Peptide deformylase, here from the Rhizobium/Agrobacterium group, is the enzyme that removes the formyl group from newly made bacterial proteins. The site on this target is a pocket lined by helices and loops, together with a neighboring exposed strand and a hydrophobic patch flanked by charged residues.

Target sequence: MTVLQIVFKPQPVLREKSTEIEEINDEIKKLAADMLDTMHESKGVGLAAVQVGIAKRLIVIDIPKQDEERTPMVLVNPEILASSEKRSFFREGCLSIPGIMADIDRPSEVTIQYRDLDGTRRVINASGVLATCLQHEIDHLNGVLFTDYLETY

The starting design is a 65-residue minibinder: RIYVFFDGQLFEYSSLTDDEIDEILAKMYEKFKKILKGKSEEEIRKEMNKYLTEEMKKYDNFYNF

Backbone model:
């Protein structure tokens, strides 16, 4: 079990566009496992590799549900294929921006393409908390922080 | 709405710029640095994150994405 150091705003790496992962090797698998440990230790439900200082397109998600078995997700090279016109608000926080939360408006549903750690291509349609989490984490891979949405007023 | 937990209180804002957010975060860090004298920056930020997350979880519908 290895807990990685979380990178905090305004560290410049958070603004980097993360690079695609070409090979899912043992190094990537270890990074994903360490990211899951780091996220769980910090009580987060999502984490992007750039938040631990590694600007690669890798995210991990584990949203707790009372009535269902928890299944952590590891997403390599995730991409939004489609998003709904219908939007919803969630109260978002970020492990890299402690002490701040805000109501953020986003598409309520998204269709996501990614590779799992076995290299298998997956396509899912996500809604609710998962949809918001996916969009939040993918934004990190593009150097976008949820606080960027707060400047329009 | 934007909510900032600082010095044991929750503040509400209608908007914040990127620079204002950075200033708030710096003030948060300085507060924790004084409390955790002798600790490295890494240790201070880790304890800061832990404390703030626990306090903010007391508010409904909050997620650390």
């Amino acid at each position: 079990m290895t807990v990685l150091q979380i990178v905090f705003k305004p560290q410049p790496v958070l603004r980097e566009k993360s690079t695609e992962i070409e090979e899912i090797n043992d190094e990537i698998k270890k990074l994903a496992a360490d990211m899951l440990d780091t996220m769980h230790e910090s009580k987060g439900v999502g984490l992007a590799a750039v938040q631990v200082g590694i600007a690669k397109r890798l995210i991990v998600i584990d949203i707790p549900k009372q009535d269902e078995e928890r299944t952590p997700m590891v997403l390599v090279n995730p991409e939004i294929l489609a998003s709904s016109e219908k939007r919803s608000f969630f109260r978002e926080g970020c492990l890299s921006i402690p002490g701040i939360m805000a109501d953020i408006d986003r598409p309520s549903e998204v269709t996501i393409q990614y590779r799992d750690l076995d290299g298998t291509r997956r396509v899912i349609n996500a809604s609710g908390v998962l949809a918001t989490c996916l969009q939040h984490e993918i934004d990190h891979l593009n150097g976008v922080l949820f606080t960027d949405y707060l400047e329009t007023y | 709405r934007i909510y900032v937990f600082f010095d044991g209180q929750l503040f509400e804002y209608s908007s914040l710029t990127d620079d204002e957010i950075d200033e708030i975060l710096a003030k948060m860090y300085e507060k924790f640095k004084k409390i955790l004298k002798g600790k490295s920056e890494e240790e201070i930020r880790k304890e800061m994150n832990k404390y703030l997350t626990e306090e903010m979880k007391k508010y409904d519908n909050f997620y650390n994405f």

Every structure and outcome here is computed rather than measured, so experiments could disagree. Each step alters the current lead, the best design so far, and its substitutions carry forward only if it ranks higher. Substituted residues always belong to the binder.

Problem: What follows from Val4 to His, Asp18 to Arg and Thr53 to Leu? Asp18, in the first helix, forms salt bridges with target Lys9 and Arg15; the others only graze the target.

Solution: Predicted affinity falls sharply. Arg18 pairs with target Asp148 and Glu151 but sits near the positive Arg15. Charge reversal is a plausible cause, though it is not tested alone.

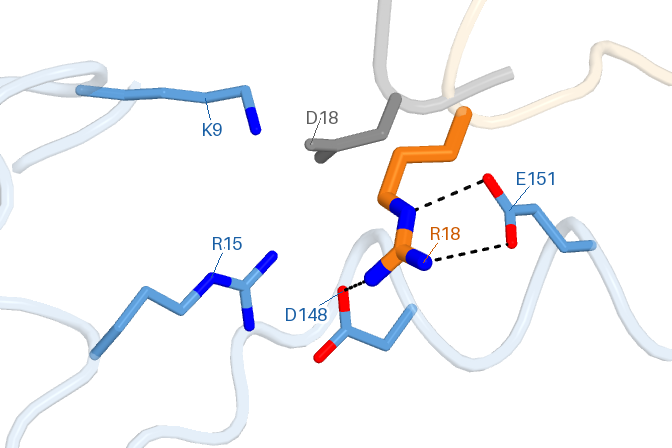
Asp18 to Arg, with the old side chain gray, the new one orange, and target Lys9, Arg15, Asp148 and Glu151 blue. Each close-up shows one of several predicted models, with close polar atoms joined by dashes; the text follows the consensus of the predictions, so the two can differ.

Problem: What does Arg45 to Gln do? This second-helix arginine rests against target Phe8.

Solution: The ranking hardly moves, and the starting design stays. Gln45 keeps that contact and hydrogen-bonds to target Gln5, suggesting that the positive charge is dispensable.

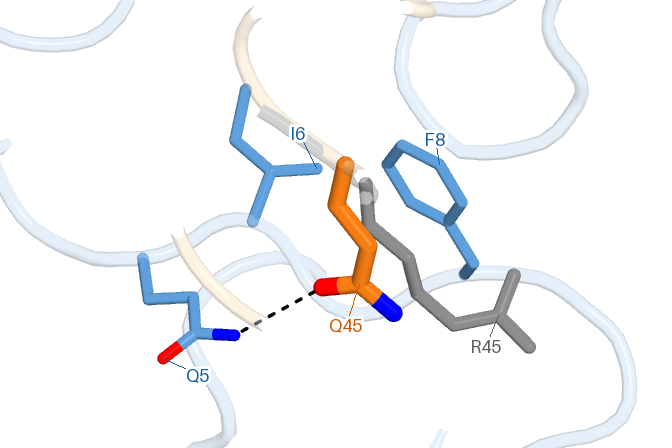
Arg45 to Gln, with target Gln5, Ile6 and Phe8.

Problem: How do Tyr3 to Asn, Val4 to Tyr, Leu10 to Val and Phe65 to His fare? In the binder's strands, Tyr3 and Leu10 touch target Met101, and Val4 skims Ile100. The terminal Phe65 fills the pocket around target Val45, Cys133 and His136.

Solution: The variant ranks far lower. His65 hydrogen-bonds to target Glu137, but backbone bonds to target Met101 and Asp103 disappear. Losing this strand pairing may outweigh any new polar contact.

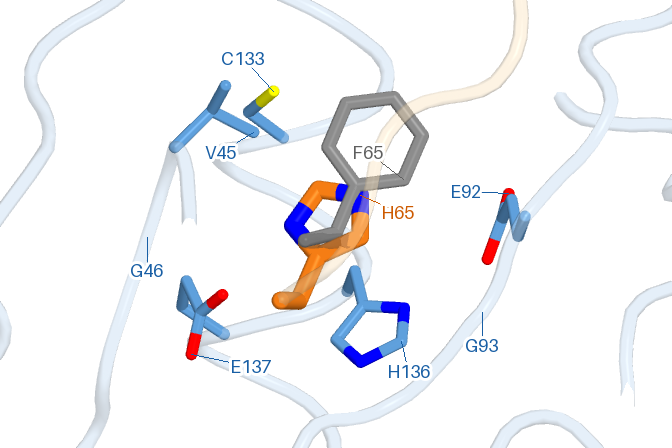
Phe65 to His, with target Val45, Cys133, His136 and Glu137.

Problem: What about Asn49 to Leu? This second-helix asparagine lies loosely beside target Ile6, Phe8, Leu95 and Pro98.

Solution: Predicted affinity rises, making this the current lead. Leu49 settles against target Phe8 and Leu95, and binder Met48 also reaches that phenylalanine. Leucine probably suits this oily patch better than a polar amide, even though binder Tyr63 loses its backbone bond to target Arg91.

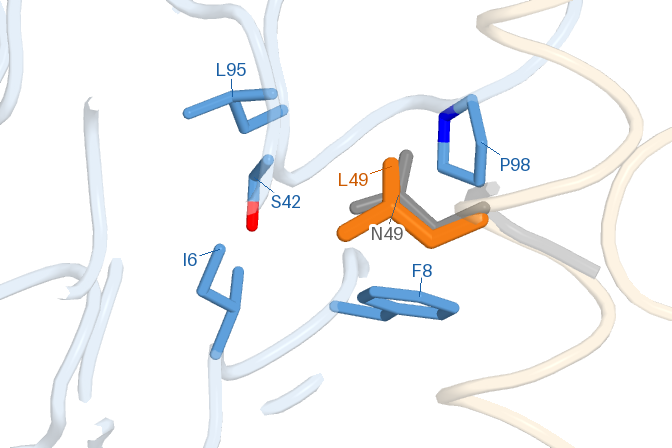
Asn49 to Leu, with target Ile6, Phe8, Leu95 and Pro98.

Problem: What happens with Ile21 to Asp, Glu42 to Asn, Arg45 to His and Phe65 to Asp? The old residues touch, respectively, the target's Lys9 and Thr147, its Gln5, its Phe8 and its pocket.

Solution: The calculation strongly disfavors the set. It cannot place the binder reliably, so the new contacts are unknown. Putting charges at hydrophobic contact positions is a likely problem, since stripping water from a carboxylate is costly.

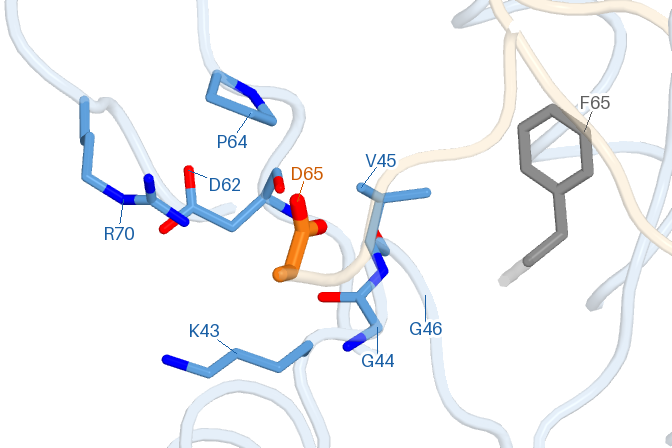
Phe65 to Asp, with the variant laid onto the earlier design's pose, near target Lys43, Gly44, Val45 and Gly46.

Problem: Where do Ser14 to Lys, Arg45 to Gln, Asn61 to Lys and Phe65 to Met leave the design? Loop residues Ser14 and Asn61 make little or no contact, Arg45 meets target Phe8, and Phe65 occupies the pocket.

Solution: Predicted affinity is about the same, so the lead stands. Met65 lies against target Glu92, Thr132, Cys133 and His136, suggesting that a flexible hydrophobic chain can stand in for the ring.

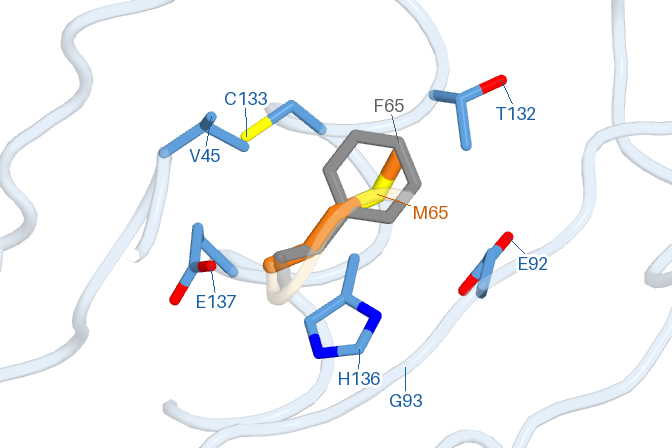
Phe65 to Met, with target Glu92, Thr132, Cys133 and His136.

Problem: What comes of Leu25 to Ile, Arg45 to Ala and Asp60 to Glu? Leu25, in the first helix, contacts target Lys9 and Ile97. Arg45 leans on target Phe8, and Asp60 brushes target Arg91.

Solution: The predicted effect is negative. All three positions keep their partners, so the contacts do not explain it.

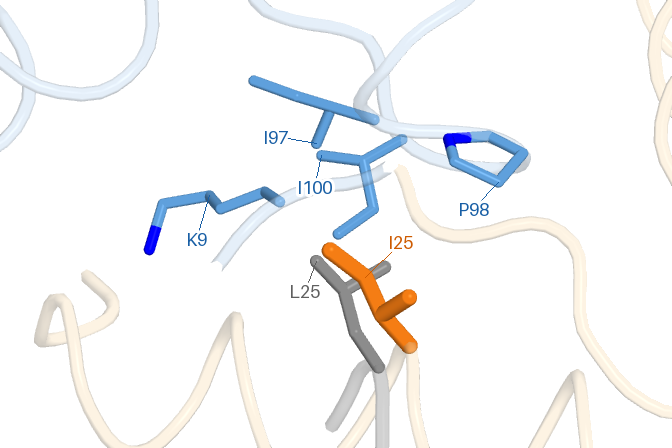
Leu25 to Ile, with target Lys9, Ile97, Pro98 and Ile100.

Problem: How does Asp60 to Gln compare? The aspartate, in the binder's tail loop, only just reaches target Arg91.

Solution: It ranks about level and is not kept. Gln60 hydrogen-bonds to target Arg91 and touches Met101, but binder Tyr59 loses contact with that methionine, perhaps cancelling the gain.

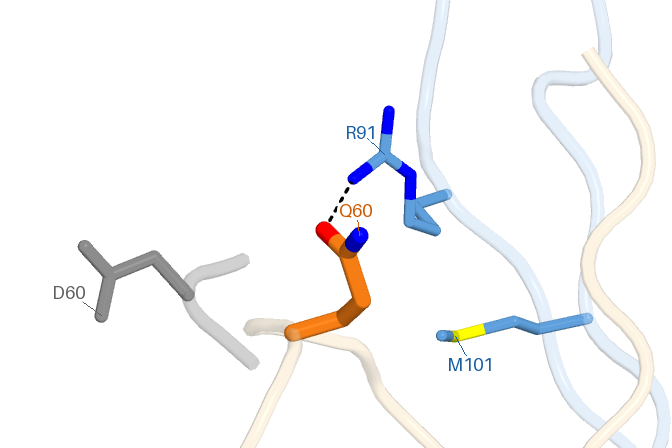
Asp60 to Gln, with the old binder laid onto the new pose, beside target Arg91 and Met101.

Problem: What results from Ile2 to Val, Thr53 to Ser, Phe62 to Ile and Asn64 to Gly? Ile2 touches target Leu150, and Thr53 grazes target Ser42. In the tail, Phe62 meets target Gly93 and Met101, while Asn64 bonds to the backbone of target Val45 and Cys94.

Solution: Predicted binding is essentially unchanged, and the lead stays. Ile62 shifts to target Val45 and Pro64, and Gly64 makes backbone bonds with target Val45 and Gly46. The tail seems to trade contacts without net benefit.

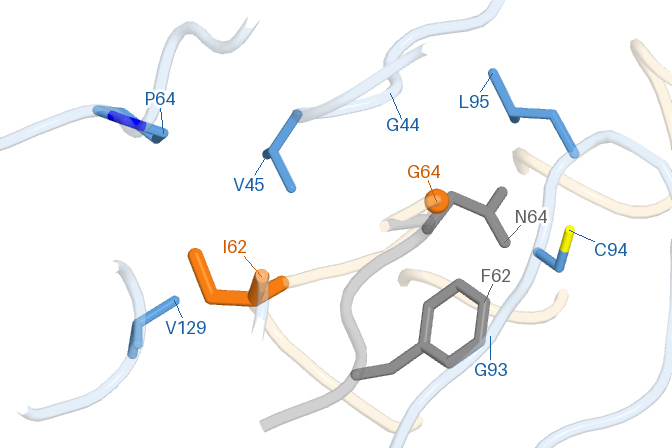
Asn64 to Gly and Phe62 to Ile, with target Val45, Pro64, Gly93 and Cys94.

Problem: What do Arg1 to Met, Arg45 to Glu, Tyr63 to Ile and Phe65 to Met do together? Arg1 has a backbone bond to target Asp103, Arg45 touches target Phe8, Tyr63 contacts target Val45 and Val129, and Phe65 sits in the pocket.

Solution: The combination is predicted to strengthen binding and becomes the current lead. Ile63 nestles against target Phe90 and Val129 and regains the backbone bond to Arg91. Met65's backbone bonds to target Gln51, and Glu45 bonds to target Gln5. A better-seated tail may be responsible, but no single substitution can take the credit.

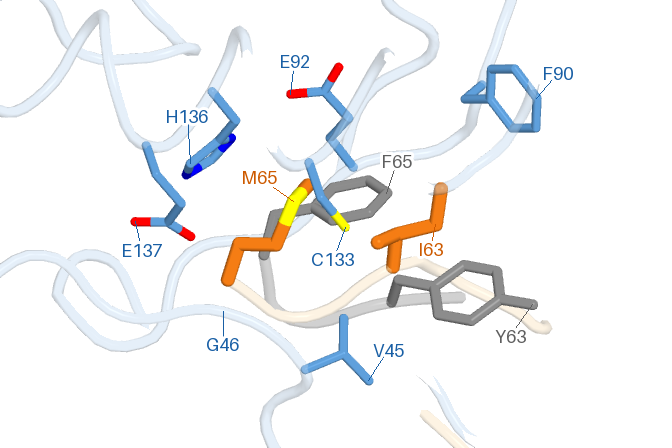
Phe65 to Met and Tyr63 to Ile, with target Phe90, Glu92, Cys133 and His136.

Problem: How about Leu52 to Val, Met56 to Asp and Phe62 to Val? From the second helix, Leu52 and Met56 cover the target from Pro98 to Met101. Phe62 touches target Arg91, Gly93 and Met101.

Solution: Predicted affinity falls steeply. Asp56 retains only a glancing contact with target Met101, and Val62 no longer reaches target Gly93. Shorter side chains, one of them charged, probably cover this surface poorly.

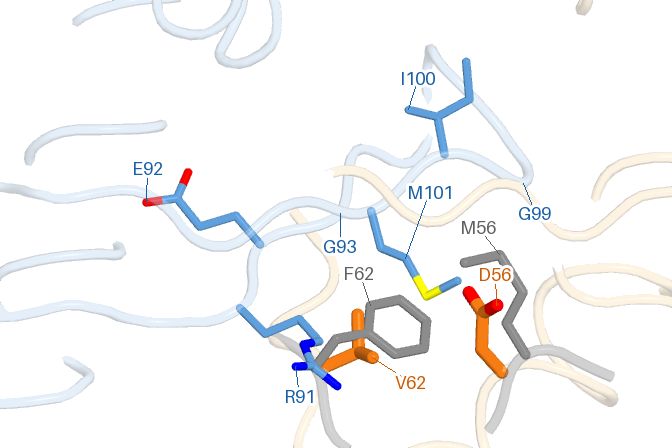
Phe62 to Val and Met56 to Asp, with target Arg91, Gly93, Ile100 and Met101.

Problem: What is the effect of Glu23 to Arg? This first-helix glutamate has no lasting contact with the target.

Solution: The predicted effect is neutral, and the lead holds. Arg23 finds no partner either, which likely explains why this charge reversal is tolerated.

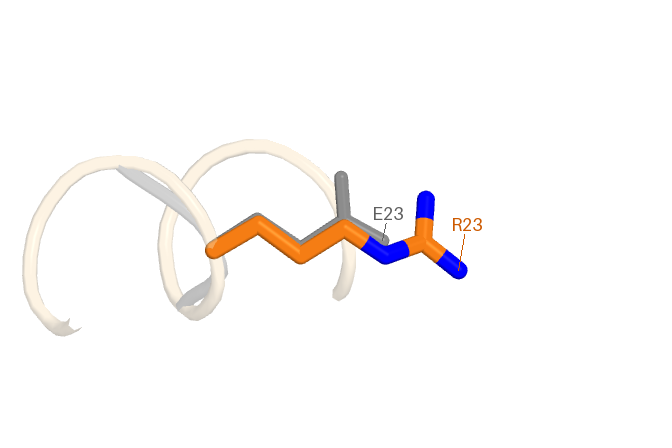
Glu23 to Arg, with no target residue close enough to draw.

Problem: And Lys46 to Arg? The lysine, in the second helix, lies against target Gln5.

Solution: The ranking is much the same, so lysine stays. Arg46 hydrogen-bonds to target Gln5, but such a bond may merely replace one with water.

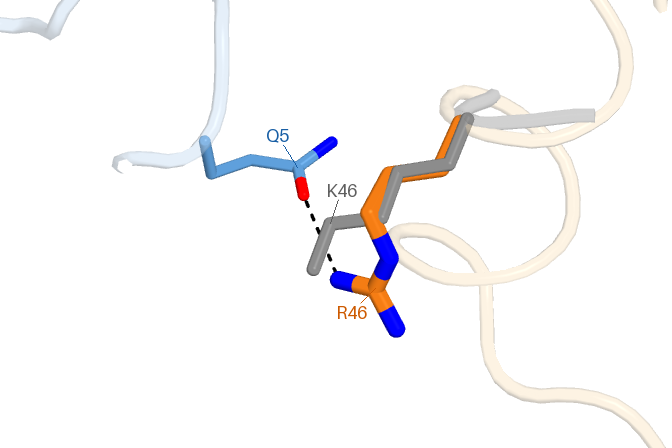
Lys46 to Arg, with target Gln5.

Problem: What happens with Val4 to Ser, Phe5 to Thr, Asp18 to Trp and Thr53 to Ser? Val4 touches target Ile100, and Phe5 pairs its backbone with target Gly99. Asp18 bridges to target Lys9 and Arg15, while Thr53 makes only faint contact.

Solution: The set is predicted to weaken binding greatly. Ser4 and Thr5 lose hold of the target, and Trp18 exchanges the salt bridges for contacts with target Thr147 and Tyr153. Either the loosened strand or the lost charge pairing could be responsible.

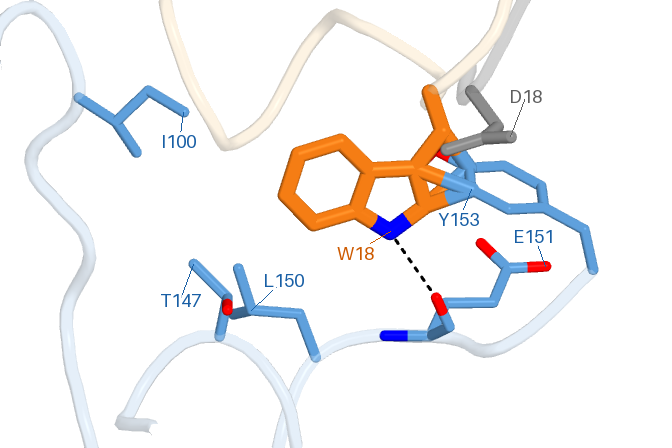
Asp18 to Trp, with the old binder laid onto the new pose, near target Thr147, Glu151 and Tyr153.

Problem: How do Ile2 to Val, Asp60 to Met and Asn61 to Pro fare? Ile2 contacts target Leu150. Asp60 now forms a salt bridge with target Arg91, which Asn61 just brushes.

Solution: The variant ranks higher and becomes the current lead. Val2 touches target Ala102 and Leu150, Met60 lies across target Arg91 and Met101, and binder Tyr3 gains a hydrogen bond to target Asp103. Added nonpolar contact and a proline-stiffened loop may both help, though their shares cannot be separated.

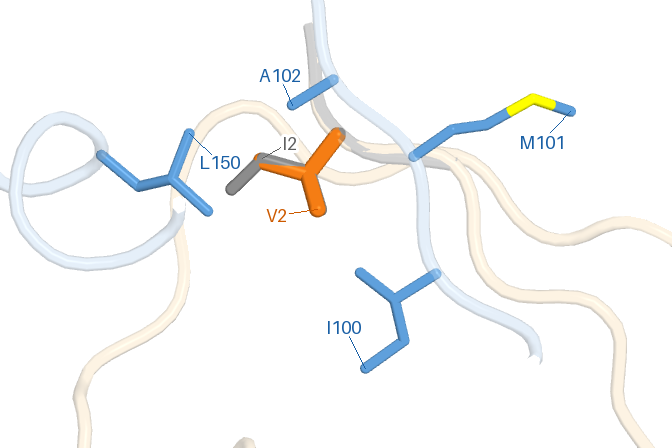
Ile2 to Val, with target Ile100, Met101, Ala102 and Leu150.

Problem: What follows from Phe5 to Ala, Glu42 to Asp, Leu49 to Pro and Phe62 to Ile? Phe5 pairs with target Gly99, and Glu42 touches target Gln5. Leu49 rests on target Phe8 and Leu95, and Phe62 on target Arg91, Gly93 and Met101.

Solution: The predicted effect is strongly negative. Pro49 touches target Ile6 and Phe8 but loses Leu95, and Ile62 loses target Gly93. Proline cannot donate a backbone hydrogen bond and may distort the helix, although the other substitutions could contribute.

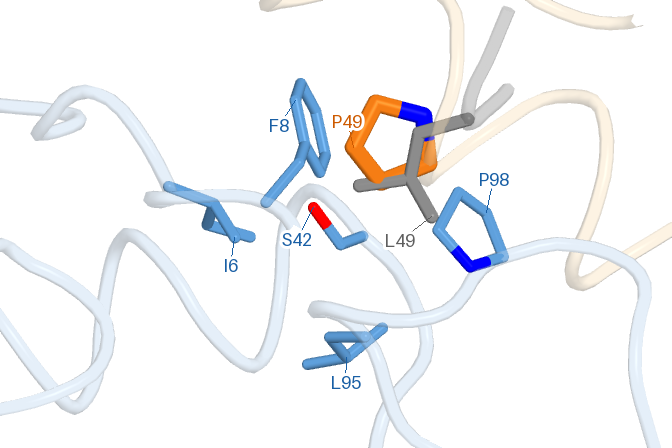
Leu49 to Pro, with target Ile6, Phe8 and Leu95.

Problem: What does Ile63 to Lys do? The isoleucine sits against target Phe90 and Val129, with backbone bonds to target Arg91 and Gly93.

Solution: The calculation disfavors it. Lys63 keeps those hydrophobic neighbors and adds target Val45, but loses the bond to Arg91. That loss, or a charge in nonpolar surroundings, probably accounts for the drop.

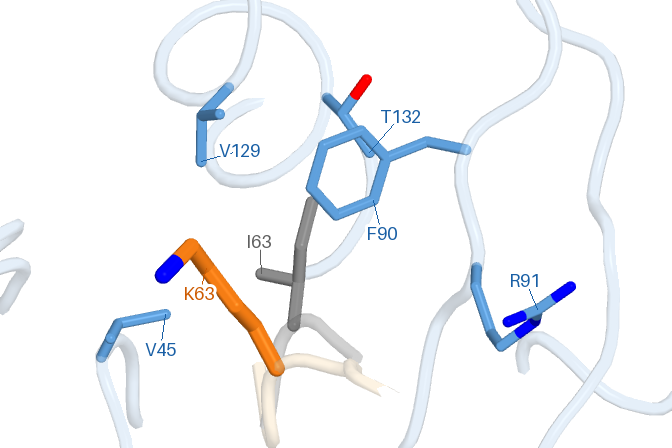
Ile63 to Lys, with target Val45, Phe90, Arg91 and Val129.

Problem: What about Tyr59 to Met? In the current lead, this second-helix tyrosine has no stable target partner.

Solution: Predicted affinity holds about steady, and tyrosine stays. Met59 also makes no lasting contact, so the position seems to contribute little.

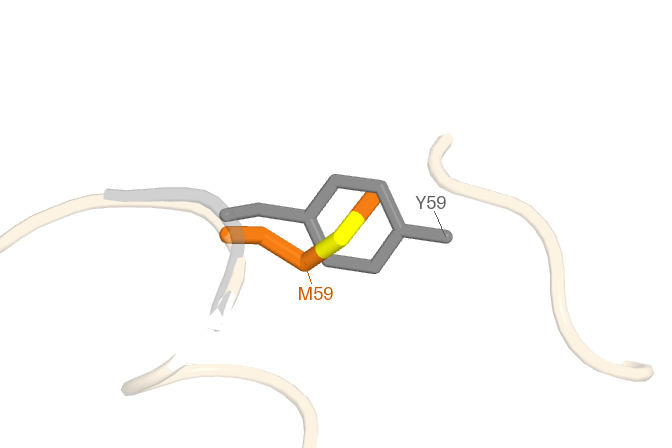
Tyr59 to Met, with no target residue close enough to draw.

The best design overall comes from step 15 and also carries the substitutions of steps 4 and 10. It ranks far higher than the start, with a confidently predicted interface.

Final sequence: MVYVFFDGQLFEYSSLTDDEIDEILAKMYEKFKKILKGKSEEEIEKEMLKYLTEEMKKYMPFINM

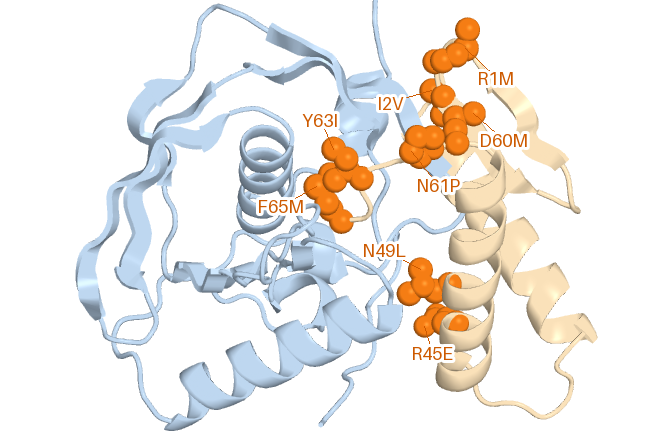
The whole final complex, with the target pale blue, the binder pale orange and side chains that differ from the start as orange spheres.

The predictions favor a binder whose first five residues pair with the target backbone from Gly99 to Asp103, and whose Asp18 and Asp22 face the positive patch of target Lys9 and Arg15. In the second helix they favor hydrophobic side chains: leucine at 49 against target Phe8 and Leu95, the clearest single gain, with Leu52 and Met56 alongside. In the tail they favor Met60 and Phe62 over target Arg91 and Met101, isoleucine at 63, and methionine or phenylalanine at 65 in the pocket. Binder positions 23, 45, 46 and 59 tolerate the single substitutions tried.

The calculation argues against lysine at 63. With less certainty, because these changes come in groups, it also argues against aspartate at 21, 56 or 65, proline at 49, replacing Asp18, and substitutions that loosen the strand pairing.